Sequence edits in a nanobody against the UPF0102 protein CSE_06130

The target was the UPF0102 protein CSE_06130 from Caldisericum exile, with the sequence: MFRSLGKEGEDLATKYLISRGFKILERNFRTPFGEIDIIAVKDGKLHFIEVKTRSSENFGRGAEAVDKRKLSHIVSSINFYLKGRNFDYEIGILDILKVGNDFEINYIRDIF
The starting binder was a nanobody (VHH), with the sequence: EVQLVESGGGLVQAGGSLRLSCVASGITVEEHVVAWYRQPPGNERDWVATIYDRYTFYADSVKGRFTVSRDNAKNTLYLQMNSLEPEDTATYYCWDAENDIWGQGTLVTVSS

The two are predicted to dock like this:
């Protein structure tokens, strides 16, 4: 079965994260405020991760900067997930660039 | 039972090269997420490289100098280390992230 670029990128993101010592708690977690792509934990700290998958034929990664509306929805979704519990967490972006048949991955931490 | 056995460590002069091996049993390495880590003397384990399927990822400190590869017929992973520096001195481990299984490690010492 042929997989879309976005699905292929999210699957690869999961494998990359577990190889870096993360435990995956949720994928594509839906809330009234939006979807959280990956929820993971490492060293007792929660990570809420947005996966950006793009190809070398597309516009560069700089044009995909997080705007204020998207940030508000991400924070609202995190608060929904936490339901008032006080966990140490951070928000990150896993930037996945497809170059031909290969991928380049950069995890950008502490975005907010 | 899953088992990983590293070999190929030793003493090498700065600027030299070394190839490490990780022989696996109880898994098919082609199908698993496997990573190389290293633990410098007196320090924590640091991520070095990951191989999953045909994809490879490297820590910035080793990018361009180290290459991870796999020989499926021998169920073996390799780490080719070139242009070695004294700060590469460490015990090197392979890790099957999906089963959380580590090898025993192999010591690499890079002298000036």
């Amino acid at each position: 079965m042929f997989r879309s670029l976005g699905k292929e990128g999210e699957d690869l993101a999961t494998k990359y994260l577990i190889s870096r010592g993360f435990k995956i708690l949720e994928r594509n977690f839906r809330t009234p405020f939006g979807e959280i792509d990956i929820i993971a934990v490492k060293d007792g700290k929660l990570h809420f991760i947005e996966v950006k998958t793009r190809s070398s034929e597309n516009f560069g990664r700089g044009a995909e900067a997080v705007d204020k509306r998207k940030l508000s929805h991400i924070v609202s979704s995190i608060n929904f997930y936490l339901k008032g519990r006080n966990f140490d967490y951070e928000i990150g972006i896993l930037d996945i660039l497809k170059v031909g048949n290969d991928f380049e991955i950069n995890y950008i931490r502490d975005i907010f | 039972e899953v088992q990983l056995v590293e070999s190929g460590g030793g003493l090498v002069q700065a600027g030299g090269s070394l190839r490490l091996s990780c022989v696996a049993s109880g898994i098919t390495v082609e199908e698993h997420v496997v990573a190389w880590y290293r633990q410098p003397p007196g320090n924590e384990r640091d991520w070095v490289a990951t191989i999953y399927d045909r994809y490879t990822f490297y820590a910035d400190s080793v990018k361009g100098r180290f290459t991870v590869s796999r020989d499926n017929a021998k169920n073996t992973l390799y780490l080719q280390m070139n242009s070695l520096e004294p700060e590469d001195t460490a015990t090197y481990y392979c890790w099957d992230a999906e089963n959380d299984i580590w090898g025993q490690g192999t010591l690499v010492t890079v002298s000036s």
Structures and outcomes alike were computed, not measured: the effect of each edit was inferred from how a structure prediction model rated the resulting interface. Residues are numbered sequentially along each chain.

The first candidate changed one CDR2 residue of the starting design, which served as the first template: F57W. Given this edit, the model expected improved binding, by a plain margin. F57 had packed on the target's L12 and Y16, which lie in a helix, and on I105 in a strand. W57 kept all three, reached the helical K15 as well, and formed a side-chain hydrogen bond to the backbone of F103. A likely reason is that the larger aromatic ring covers more of this greasy patch, while also offering a polar group that phenylalanine lacks. F57W was carried forward into the template.

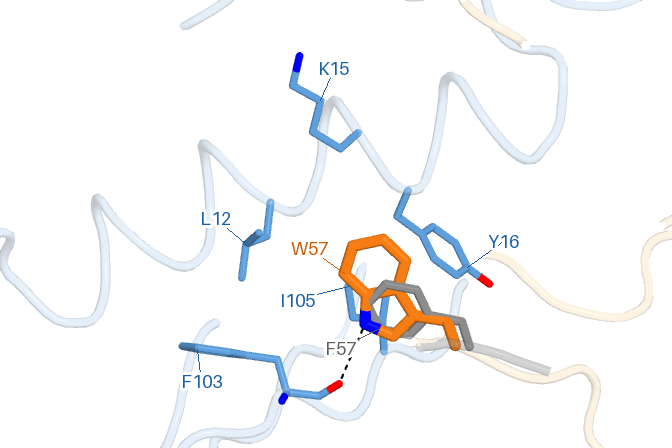
Close-up of F57W, with the old side chain in gray, the new one in orange and the target's L12, K15, Y16, F103 and I105 in blue. Each close-up shows one of several predicted models, with close polar atoms joined by dashes; only those that persist from model to model count as bonds in the text.

The next candidate paired V33I in CDR1 with A97N in CDR3. Against the template, the pair likely lost on binding, and by a large margin. I33 still packed on the target's K15 and S19, as V33 had, but N97 made only marginal contact with I18, where A97 had packed. Elsewhere, R54 no longer packed on N101, W95 no longer packed on G21, and W57 lost its hydrogen bond to the backbone of F103. A polar asparagine probably suits the hydrophobic I18 poorly, though the two edits were not separated. The template stayed as it was.

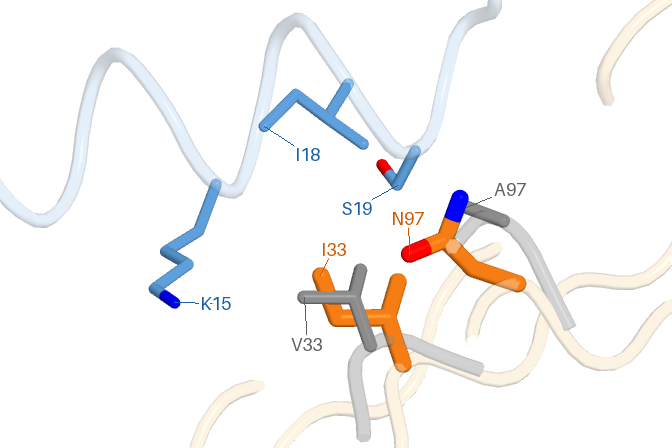
Close-up of V33I and A97N with the target's K15, I18 and S19.

The third candidate carried a single CDR2 edit, Y52H. The variant was likely to bind the target far less avidly than the template. Y52 had packed on both L12 and K15 of the target helix, whereas H52 packed on K15 alone. Histidine's smaller, more polar ring is probably a weaker partner for leucine. The edit was not kept.

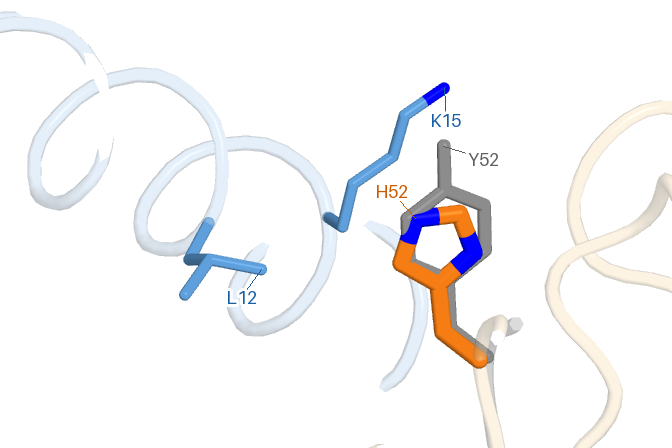
Close-up of Y52H with the target's L12 and K15.

Two CDR2 edits came next, T50V and Y55L. Given both, the model expected greatly diminished binding. In the template, T50 packed on the target's S19 and hydrogen-bonded to it, while Y55 hydrogen-bonded to E8 and packed on L12 and F103. The candidate gave no reliable placement, so its own contacts could not be read. Neither valine nor leucine has a side chain able to hydrogen-bond, which may have contributed, but the share of each edit is unknown. The template was retained.

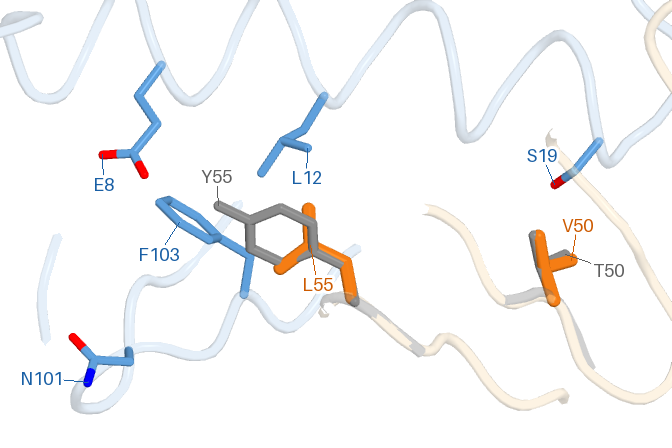
Close-up of T50V and Y55L, the variant laid onto the earlier design's pose, with the target's E8, L12, S19, N101 and F103.

The fifth candidate returned to position 52 with Y52L. Against the template, this edit likely lost on binding, again by a large margin. The tyrosine's packing on L12 and K15 had no dependable counterpart, because the model did not settle on a trustworthy pose. Leucine is hydrophobic but not aromatic, so greasiness alone was probably not enough here. The template did not change.

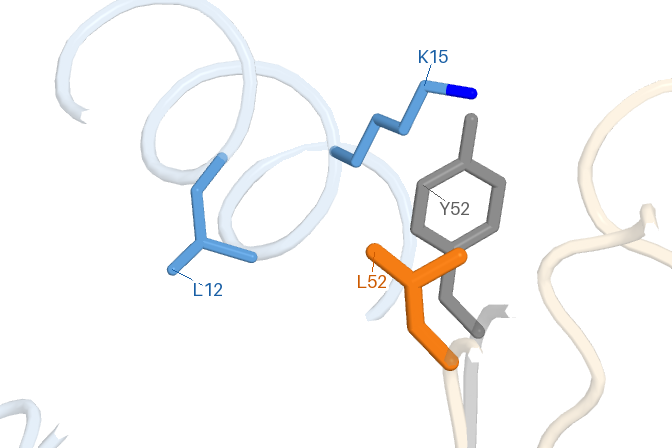
Close-up of Y52L with the target's L12 and K15.

In the sixth candidate, Y55G removed a CDR2 side chain altogether. The variant was likely to bind the target far less avidly than the template. Y55 had hydrogen-bonded to E8 and packed on L12 and on F103 in a strand. Glycine has no side chain with which to do either, which probably accounts for much of the loss, and the model could not place the variant with confidence. Y55 remained in the template.

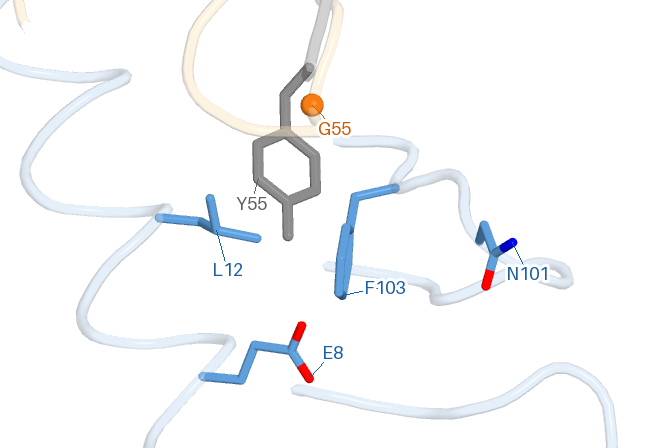
Close-up of Y55G with the target's E8, L12, N101 and F103.

The seventh candidate moved to CDR3 with W95Y. Given this edit, the model expected essentially unaltered binding. W95 had packed on the target's S19 and on G21 in a loop, while Y95 came only marginally close to I18, S19 and G21. In return, V33 packed on I18, A97 packed on S19, and the side chain of Y37 hydrogen-bonded to the backbone of R20. These gains may have offset what the smaller ring gave up. With no advantage predicted, W95 stayed.

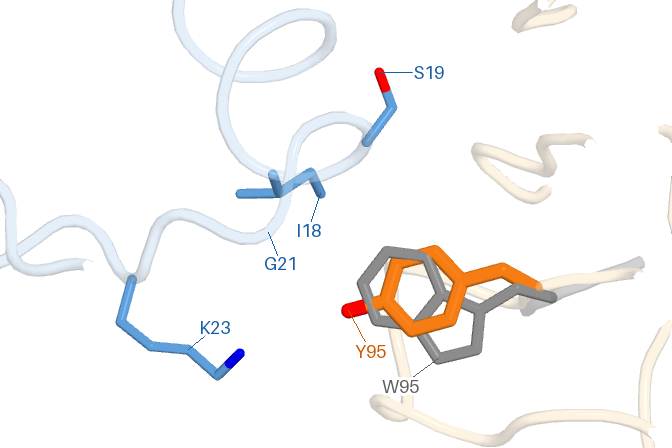
Close-up of W95Y with the target's I18, S19, G21 and K23.

The eighth candidate combined Y52W with W57F, the latter restoring the starting residue at position 57. Against the template, the pair likely lost on binding by a large margin. W52 still packed on L12 and K15. F57 gave up the contact with K15 and the hydrogen bond to the backbone of F103, and R54 exchanged its packing on N101 for a salt bridge with E8. Because F57W had brought only a plain gain, its reversal probably does not explain the whole loss. Y52W therefore seems costly too, though its contacts do not show why. Neither edit was adopted.

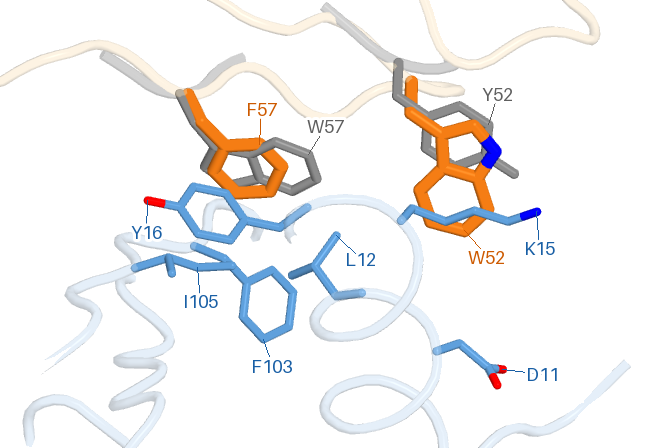
Close-up of Y52W and W57F with the target's D11, L12, K15, Y16, F103 and I105.

Y55R and T56D, neighbors in CDR2, made up the ninth candidate. The variant was likely to bind the target far less avidly than the template. Y55 had packed on L12 and F103 and hydrogen-bonded to E8; T56 had made only slight contact with F103. No reliable pose emerged for the variant. Arginine could in principle have paired with the acidic E8, so charge at position 55 does not explain the result, and the edits were not tested apart. The template was unchanged.

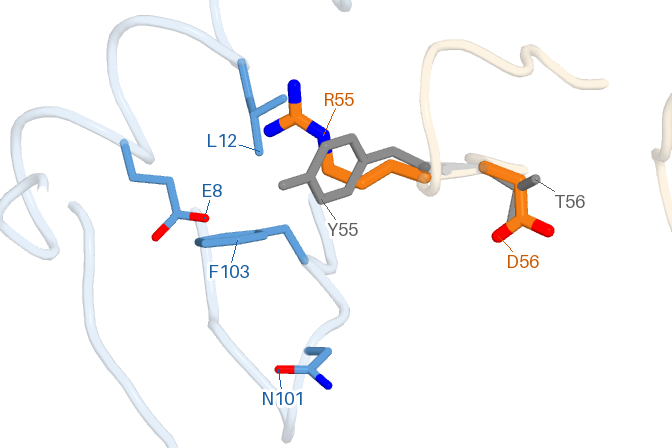
Close-up of Y55R and T56D, the variant laid onto the earlier design's pose, with the target's E8, L12, N101 and F103.

The tenth candidate changed R54 in CDR2 to tyrosine, R54Y. Given this edit, the model expected binding to be about unaltered. R54 had packed on N101, in a target loop, and hydrogen-bonded to its backbone. Y54 kept the packing but lost the hydrogen bond, which suggests that this bond added little. The arginine was kept.

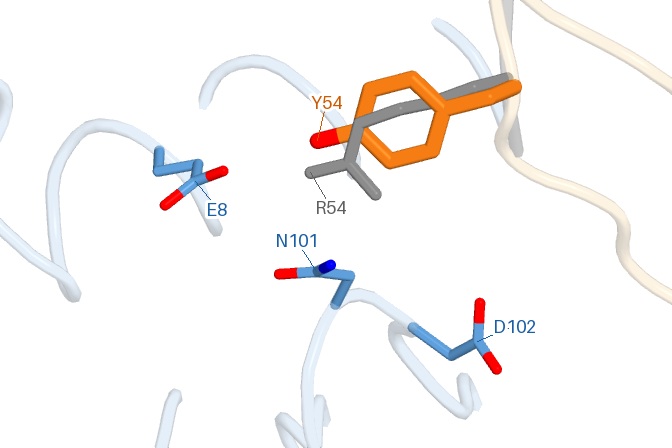
Close-up of R54Y with the target's E8, N101 and D102.

The eleventh candidate joined V33Q with A97I. Against the template, the pair likely lost on binding, by a plain margin. Q33 packed on K15 and hydrogen-bonded to its backbone but no longer packed on S19, and I97 packed on S19 instead of I18. R54 gained a salt bridge with D102, Y55 packed on D102, and Y37 hydrogen-bonded to the backbone of G21. Against that, W47 lost its packing on Y16, R54 its packing on N101, and W57 its hydrogen bond to the backbone of F103. The new polar contacts apparently did not repay the losses, and the template stood.

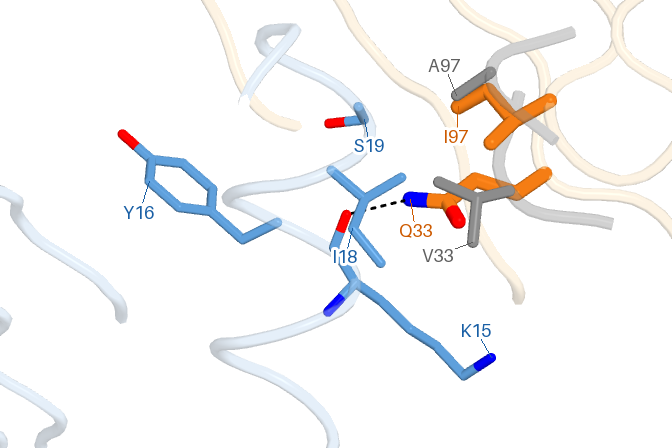
Close-up of V33Q and A97I with the target's K15, Y16, I18 and S19.

Y52H reappeared in the twelfth candidate, now with W95F. The variant was likely to bind the target about as well as the template. H52 again packed on K15 but not L12, and F95 packed on S19 but not G21. V33 also packed on I18, and Y37 hydrogen-bonded to the backbones of R20 and G21. Since Y52H alone had been predicted to cost a great deal, W95F probably compensated for it. The pair brought no net gain and was set aside.

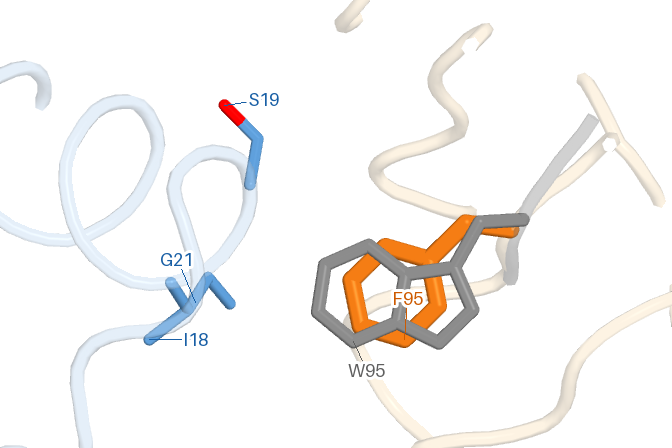
Close-up of W95F with the target's I18, S19 and G21.

The thirteenth candidate paired Y55Q with W95F. Given both edits, the model expected improved binding, by a plain margin. Q55 gave up the tyrosine's hydrogen bond to E8 but packed on L12, D102 and F103, and its side chain hydrogen-bonded to the backbones of N101 and F103. F95 kept the packing on S19 and lost that on G21, while V33 gained I18 and A97 gained S19. R54 lost both of its contacts with N101. Glutamine's polar, flexible side chain plausibly suits the exposed backbone here, but the edits were not separated. Both entered the template.

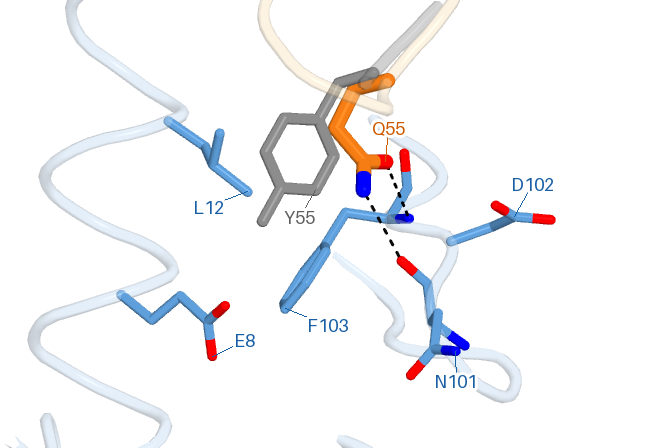
Close-up of Y55Q with the target's E8, L12, N101, D102 and F103.

The fourteenth candidate combined Y52I with F95Y. Against the new template, the pair likely lost on binding by a large margin. I52 still packed on L12 and K15, but Y95 made only marginal contact with I18 and S19, where F95 had packed on S19. W47 lost Y16, Q55 lost L12 and A97 lost S19. Replacing the aromatic ring at position 52 may have been the costlier change, but this was not isolated. Y52 and F95 were retained.

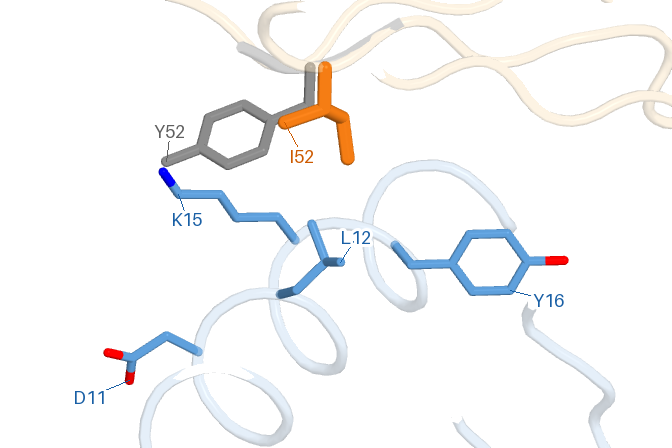
Close-up of Y52I with the target's D11, L12, K15 and Y16.

The fifteenth candidate carried Y52R and W57F. The variant was likely to bind the target far less avidly than the template, and it was modelled in a different pose. R52 packed on P32, F33 and G34 and hydrogen-bonded to the backbones of T31 and P32, while F57 packed on P32. In the original pose, arginine would have sat near the positively charged K15, a probable source of repulsion. Neither edit was carried forward.

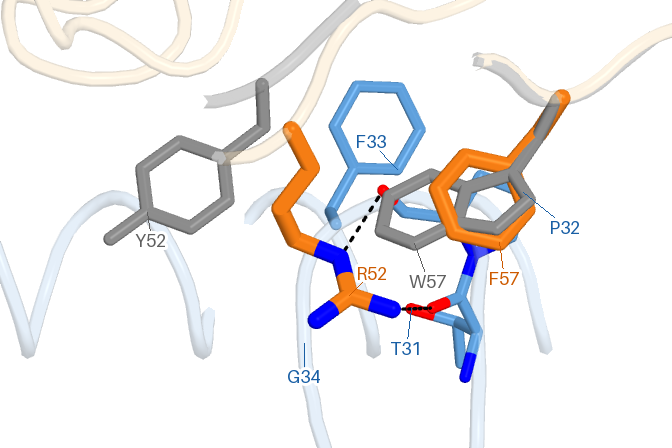
Close-up of Y52R and W57F, the old binder laid onto the new pose, with the target's T31, P32, F33 and G34.

The sixteenth candidate tested W57T. Given this edit, the model expected greatly diminished binding. W57 had packed on L12, Y16 and I105 and hydrogen-bonded to the backbone of F103; with threonine, no trustworthy pose was obtained. Threonine is probably too small, and lacks the aromatic surface, to fill this site. W57 was kept.

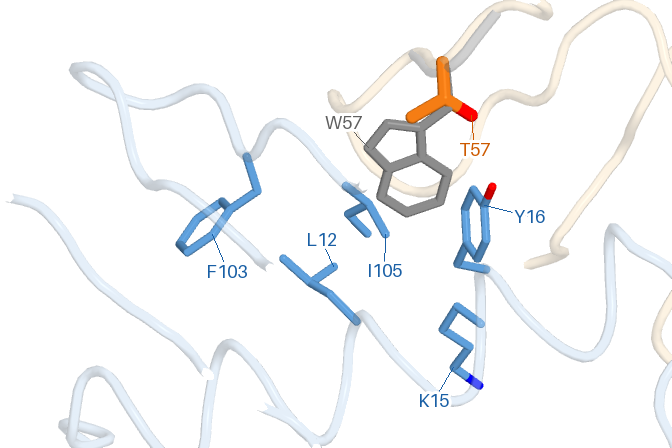
Close-up of W57T, the variant laid onto the earlier design's pose, with the target's L12, K15, Y16, F103 and I105.

The best design overall was the thirteenth candidate, which carried F57W, Y55Q and W95F and was predicted to bind far better than the starting nanobody. Its sequence was: EVQLVESGGGLVQAGGSLRLSCVASGITVEEHVVAWYRQPPGNERDWVATIYDRQTWYADSVKGRFTVSRDNAKNTLYLQMNSLEPEDTATYYCFDAENDIWGQGTLVTVSS

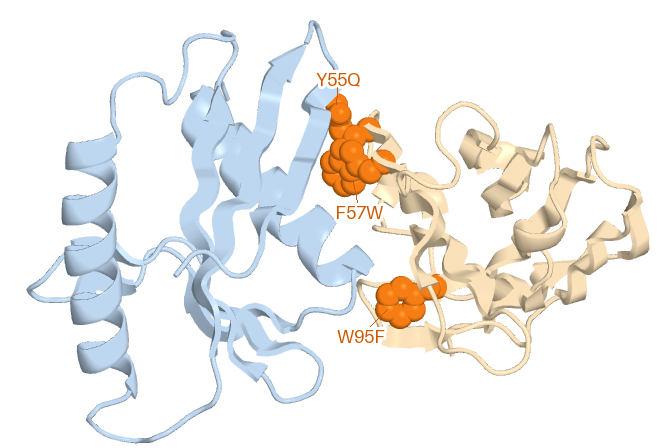
The whole final complex, with the target in pale blue, the binder in pale orange and the side chains that differ from the start as orange spheres.

Taken together, the predictions favor a binder that lays aromatic side chains over the target's L12, K15 and Y16 helix face and the adjoining F103 and I105 strand. Position 57 favored tryptophan over phenylalanine, and threonine fared badly. Position 52 favored tyrosine: histidine and leucine alone were each predicted to be very costly, and tryptophan, isoleucine and arginine fared no better in pairs. Histidine drew level only alongside W95F.

At position 55, the predictions favor a side chain that can both pack and hydrogen-bond. Glutamine did so in the best design, although W95F came with it; glycine failed alone, and leucine and arginine failed in pairs. Position 95 accepted tryptophan, tyrosine or phenylalanine, with phenylalanine present in the best design. Small hydrophobic residues, V33 and A97, suited the surface around I18 and S19, but their replacements were only tested together. T50 likewise changed only alongside Y55. Position 54 appeared tolerant. E98 and D100 formed modelled salt bridges with K15 and K23, so acidic residues look sensible there, though neither was varied. The main things to avoid are losing the aromatic ring at 52 or 57, emptying position 55, and putting positive charge beside K15.